Interviewer: What surface of the target does this nanobody cover?

Designer: A largely hydrophobic patch of helix, strand and loop on a DUF4440 domain-containing protein from Cytophagales. Every structure and effect described here comes from calculation, with nothing measured at the bench.

Interviewer: Both chains are numbered sequentially, without an antibody scheme. The target reads: MPTTATSIRDEIRRANDTFEASFARGDSAAIARLYTDGGVVLPTGMEPIQGTAGIQAFWQGAMEMGIKQVKLKTREVEELEDTAIELGNYTLFAGNGQQIDQGKYMVVWKEQGGHWKLHQDIWNTNIPAAS

The starting nanobody reads: QVQLQESGGGLVQAGGSLRLSCAVSGSIIVFESLDWYRQAPGKQRELVASLIRGRSPNYADSVKGRFTITRDNAKNTVYLQMNSLKPEDTAVYYCHALNNLGFSENFKKDYWGQGTQVTVSS

Predicted starting complex, target first:
């Protein structure tokens, strides 16, 4: 029986589903494992945070702030051999279901050990500062 | 949940020195600011010293040149070195941390320690 190759978009969606589920259950270690060994997050107002331990601490901090749910929506994916670039939108929710942030992100994906993983992860909010 | 625990307070004579420590139960690299506040009897709590990401340490005018705020990321600890102490420095000193991870600027969470008493005798 012929099997079509899994598209990079399908693999990214599966990884983003895992990210969302892991966040919802408070599992920052599972989120950190979705990144490459040399992966980096690039939050507004911070120096880059590189590596599994730092990334885990970052997402643990996000959970401890009261962010309980993340929704990720892929808009575009460009595949370049062993690299993919995803543009998307995110929404963050508190434990009572209140939306607390909405913004956009760009992720550079790399294949590592036969799995597509987040390599460089940058985002910023669409919500203007109150003052 | 992140917890802040101050230590190093006590009784000291004017002109003396103390070093306050604030042990944080989580990684301090995630905080936007790490701060010391103080509250003297009958007065409002006031900022004493602040470490804000990407900025030089900031101090209240009344303590400039005498107090130094530092951090040790490996030990997840913030320090306040207090030199040339005056009776006016007598207060409960509180450690404070602001968690802001680069999402909406309107969504932040702060944490407070229980405080440590500093008493400067004349």
């Amino acid at each position: 029986m012929p099997t079509t190759a899994t598209s990079i978009r399908d693999e990214i969606r599966r990884a983003n589903d895992t990210f969302e589920a892991s966040f919802a259950r408070g599992d920052s270690a599972a989120i950190a494992r979705l990144y490459t060994d040399g992966g980096v997050v690039l939050p507004t107002g911070m120096e880059p945070i590189q590596g599994t331990a730092g990334i885990q601490a970052f997402w643990q901090g996000a959970m401890e702030m009261g962010i309980k749910q993340v929704k990720l929506k892929t808009r575009e994916v460009e595949e370049l051999e062993d690299t993919a670039i995803e543009l998307g939108n995110y929404t963050l929710f508190a434990g009572n279901g209140q939306q607390i942030d909405q913004g956009k992100y760009m992720v550079v994906w790399k294949e590592q050990g036969g799995h597509w993983k987040l390599h460089q992860d940058i985002w910023n909010t669409n919500i203007p500062a109150a003052s | 949940q992140v917890q802040l625990q101050e230590s190093g307070g006590g009784l000291v004579q004017a002109g003396g020195s103390l070093r306050l420590s604030c042990a944080v139960s989580g990684s301090i690299i995630v905080f936007e600011s790490l701060d010391w506040y103080r509250q003297a009897p009958g007065k409002q709590r006031e900022l004493v010293a602040s470490l804000i990401r990407g900025r030089s340490p900031n101090y209240a005018d009344s303590v400039k040149g005498r107090f130094t705020i530092t951090r040790d990321n490996a030990k997840n600890t913030v320090y306040l070195q207090m030199n040339s102490l005056k009776p006016e420095d007598t207060a409960v000193y509180y450690c404070h941390a602001l968690n802001n991870l680069g999402f909406s600027e309107n969504f932040k969470k702060d944490y407070w320690g229980q405080g440590t008493q500093v008493t400067v005798s004349s």

What does V30F do in the binder's CDR1?

Designer: Val30 only grazes the target's Met46, Ala57 and Phe58. The mutant outperforms the start in silico and becomes the working design. Phe30 rests against Ile49, Ala57 and Phe58, probably filling hydrophobic space that valine cannot reach. The gain comes despite binder residues Asn99 and Tyr111 losing hydrogen bonds to the target's backbone.

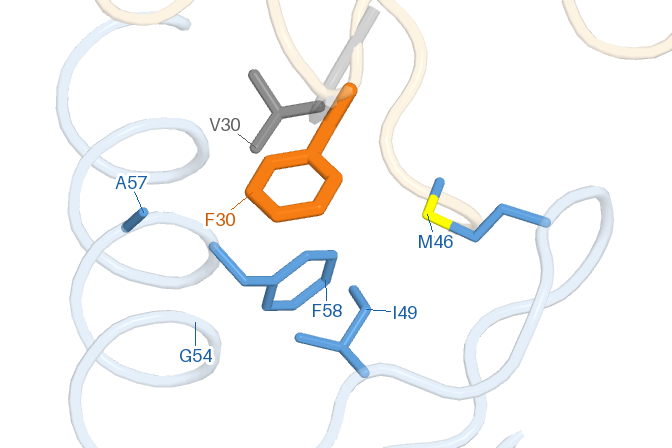
V30F near the target's Ile49, Ala57 and Phe58, with the old side chain gray, the new one orange and target residues blue. Dashes in these pictures mark polar contacts in a single prediction; some don't hold up in repeat predictions, and the text doesn't count them.

Interviewer: And G102R, in CDR3?

Designer: Gly102 hydrogen-bonds through its backbone to the target's Trp123. The calculation strongly disfavors this swap. No reliable bound arrangement emerges, perhaps because the loop has no room for a long, charged side chain.

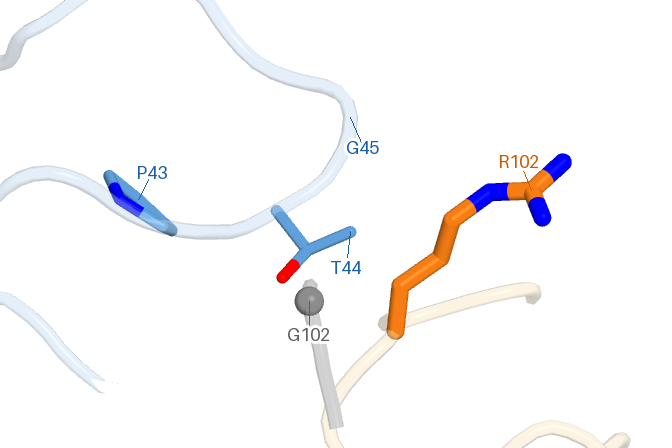
G102R beside the target's Pro43, Thr44 and Gly45.

Interviewer: What about F107L, further along that loop?

Designer: Phe107 lies against the target's Met65, Ile67 and Ile100. Predicted binding is about unchanged, so the working design keeps phenylalanine. Leucine retains Ile67 and Ile100, which may be enough. Elsewhere, the binder's Ser104 gains a hydrogen bond, while Gly102 and Asn106 lose theirs.

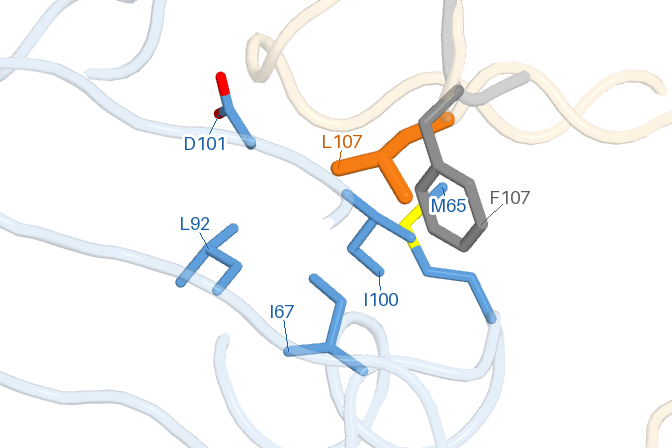
F107L with the target's Met65, Ile67 and Ile100.

Interviewer: How does R53S fare in CDR2?

Designer: Arg53 hydrogen-bonds to the backbone of the target's Gly45 and leans on Met46. By the model, the mutant is far less likely to bind. Serine merely brushes Gly45, apparently too short to replace either interaction, and the binder's Leu101 and Phe103 lose some helix contacts.

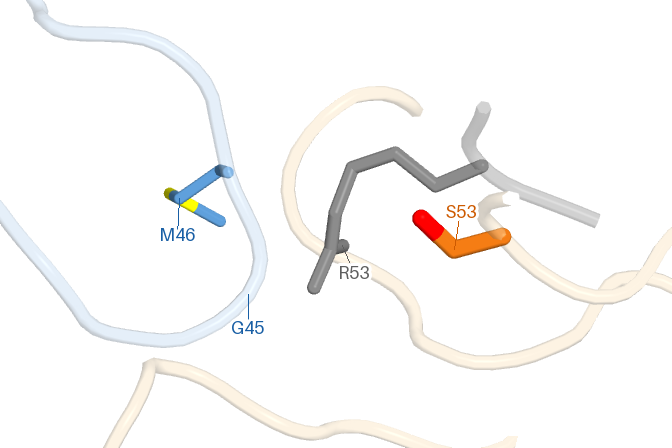
R53S next to the target's Gly45 and Met46.

Interviewer: Back in CDR3, what happens with L101F?

Designer: Leu101 sits on the target's helix at Phe58, Gly61, Ala62 and Met65. This swap is expected to reduce affinity. The ring touches the same residues, but the binder's Phe103 loses Phe58 and Ala62 while picking up Tyr90. The extra bulk may displace that neighbor.

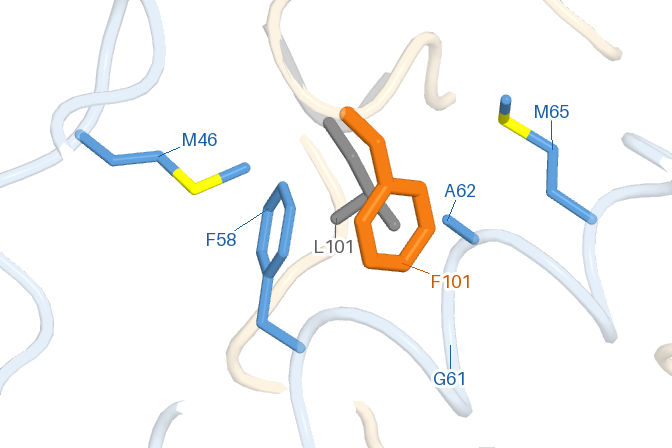
L101F against the target's Phe58, Gly61, Ala62 and Met65.

Interviewer: And S104Q?

Designer: Ser104 contacts the target's Asp101 and Ile127, with a backbone hydrogen bond to the aspartate. The mutant underperforms badly in silico. The model cannot place it with confidence; glutamine may be too long where the loop runs so close to the target.

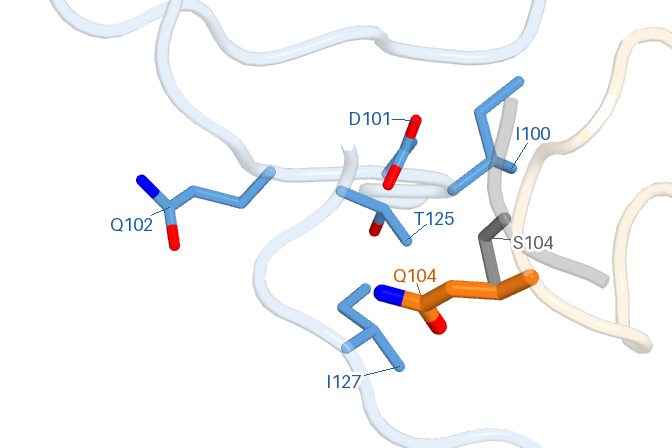
S104Q laid onto the earlier design's pose, near the target's Asp101, Thr125 and Ile127.

Interviewer: What does N99M change?

Designer: In the working design, Asn99 touches only the target's Met65. The calculation favors the swap, and it carries forward alongside V30F. Met99 has the same partner, and the binder's Asn106 loses a hydrogen bond, so the contacts alone don't explain the gain. Plausibly, a nonpolar chain suits Met65 better than an amide does.

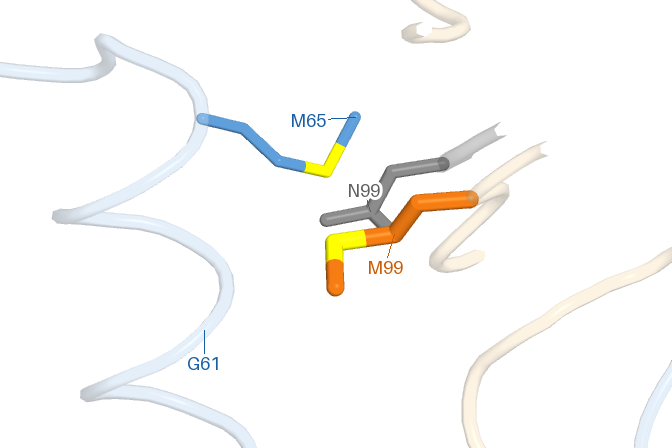
N99M beside the target's Gly61 and Met65.

Interviewer: How about F103E?

Designer: Phe103 nestles among the target's Phe58, Trp59, Ala62, Ile67, Leu92, Asp101 and Trp123. A steep drop in affinity is predicted. No dependable complex forms in the model, probably because glutamate gives up the ring's packing and brings negative charge into an oily pocket beside Asp101.

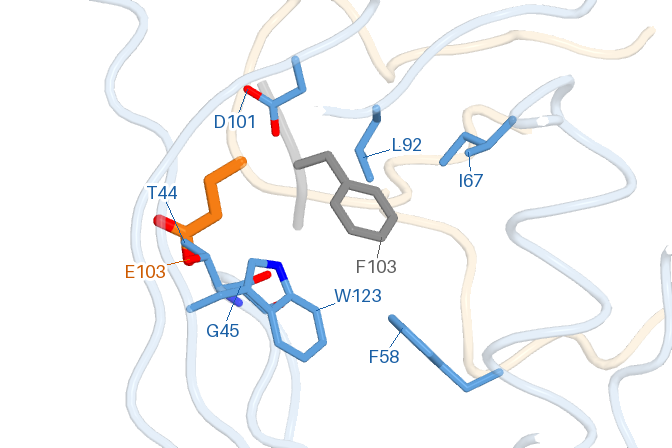
F103E laid onto the earlier design's pose, among the target's Phe58, Ile67, Leu92, Asp101 and Trp123.

Interviewer: And glutamate at another position, L101E?

Designer: Leu101 still covers the helix from Phe58 to Met65. This mutant is heavily disfavored by the calculation. Its placement is uncertain, but burying a carboxylate against that nonpolar face would presumably cost hydration with little in return.

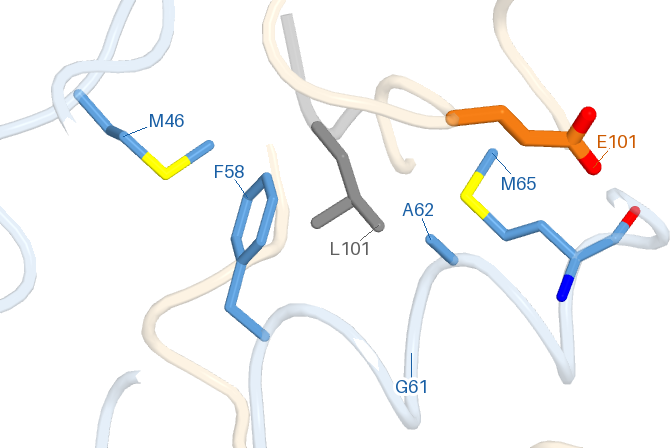
L101E laid onto the earlier design's pose, by the target's Phe58, Gly61, Ala62 and Met65.

Interviewer: Returning to CDR1, what about F30H?

Designer: Phe30 meets the target's Ile49, Ala57 and Phe58. Binding becomes much less likely, by the model, which finds no convincing fit. Histidine keeps a ring, but is probably too polar for these neighbors.

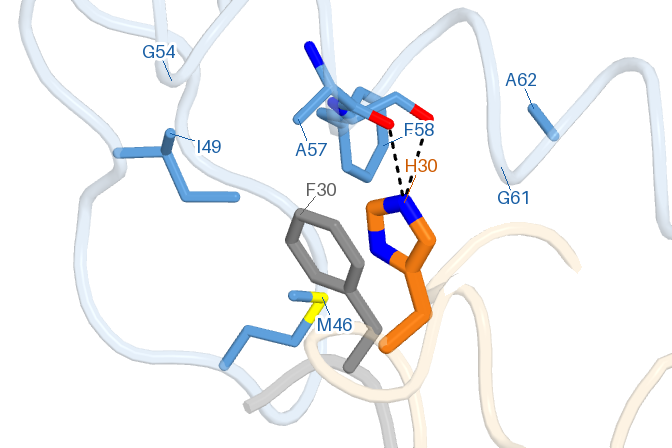
F30H near the target's Ile49, Ala57 and Phe58.

Interviewer: And F30T?

Designer: Threonine replaces that same ring on Ile49, Ala57 and Phe58, and the mutant underperforms in silico. Thr30 just skims the target's Met46. Like the original valine, it seems too small to fill the space, even though the binder's Met99 gains contact with Gly61.

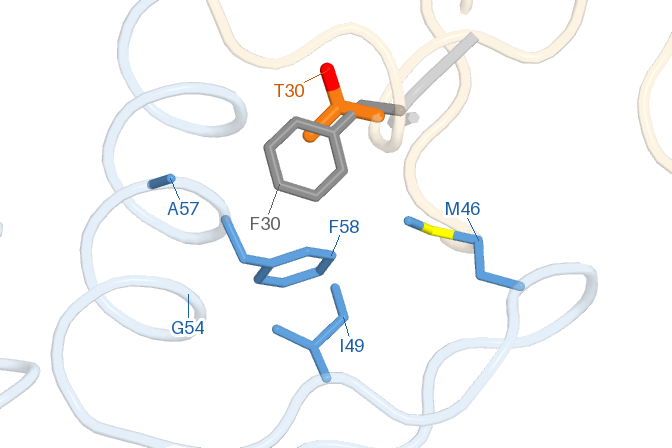
F30T with the target's Met46, Ile49, Ala57 and Phe58.

Interviewer: What does F103W do?

Designer: Phe103 occupies the pocket lined by the target's Phe58, Trp59, Leu92 and Trp123, among others. The calculation disfavors tryptophan here. It keeps all of phenylalanine's partners and adds Tyr90, so the contacts offer no explanation, though the larger ring may strain the fit.

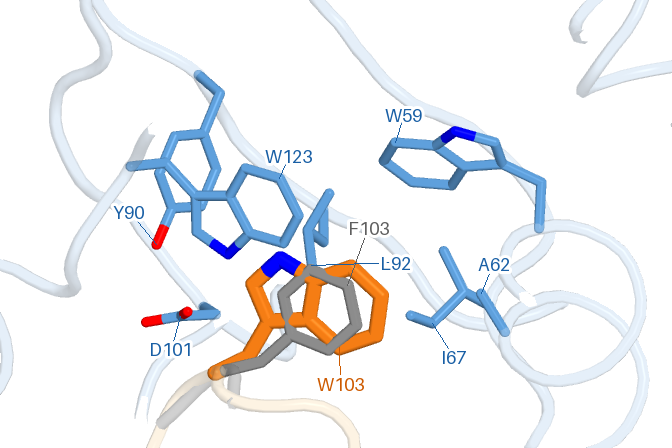
F103W among the target's Trp59, Tyr90, Leu92 and Trp123.

Interviewer: How does F30Y compare?

Designer: It adds a hydroxyl to the ring lying on Ile49, Ala57 and Phe58. Affinity is expected to fall. Tyr30 trades the target's Phe58 for Met46, suggesting that the polar tip shifts the ring off its preferred seat.

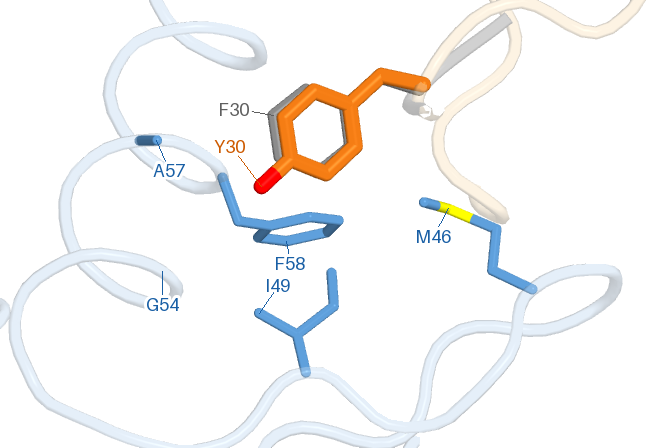
F30Y alongside the target's Met46, Ile49, Ala57 and Phe58.

Interviewer: What about reversing a CDR3 charge with E105K?

Designer: Glu105 touches the target's Ala129. The mutant performs about equally in silico, and the working design stays as it is. Lysine makes the same contact, so the sign of the charge seems to matter little here.

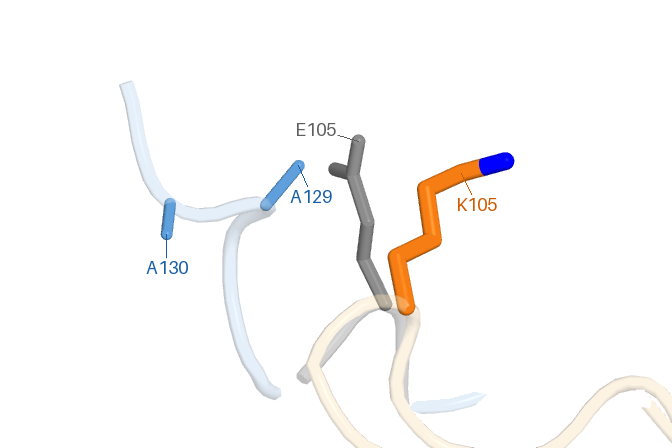
E105K beside the target's Ala129 and Ala130.

Interviewer: And R53I?

Designer: Arg53 supplies the hydrogen bond to Gly45 and the contact with Met46. This swap is expected to reduce affinity sharply. Isoleucine keeps Met46, but its side chain cannot hydrogen-bond. Taken with serine, that suggests the position needs both reach and a donor.

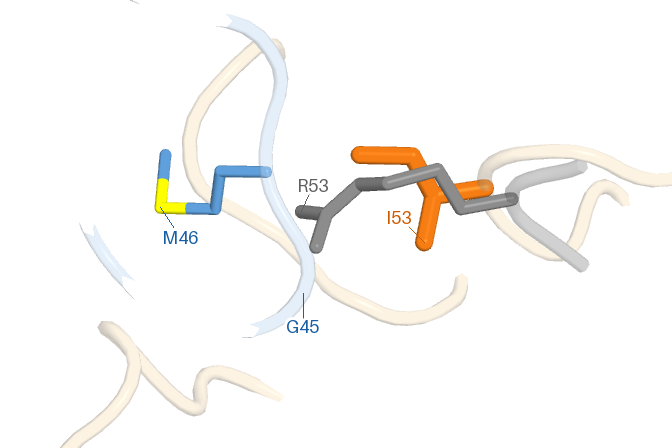
R53I next to the target's Gly45 and Met46.

Interviewer: Which design comes out best overall?

Designer: V30F/N99M, which far outperforms the start in silico, although its predicted interface is only moderately certain. It reads: QVQLQESGGGLVQAGGSLRLSCAVSGSIIFFESLDWYRQAPGKQRELVASLIRGRSPNYADSVKGRFTITRDNAKNTVYLQMNSLKPEDTAVYYCHALMNLGFSENFKKDYWGQGTQVTVSS

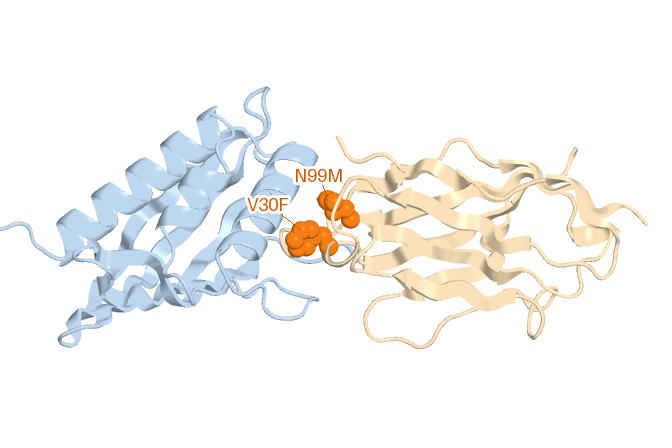
The whole final complex, target pale blue and binder pale orange, with the side chains at 30 and 99 as orange spheres.

Interviewer: So what does this target want from a binder?

Designer: The predictions favor hydrophobic side chains of well-matched size: Phe103 in the aromatic pocket, Leu101 along the helix, Phe30 over the target's Ile49 and Phe58, and Met99 against its Met65. They also favor Arg53 reaching the target's Gly45 backbone, with small residues at binder positions 102 and 104. Position 107 accepts leucine, and 105 either charge. They argue against charge at 101 or 103, larger rings at those positions, small or polar side chains at 30, and giving up Arg53.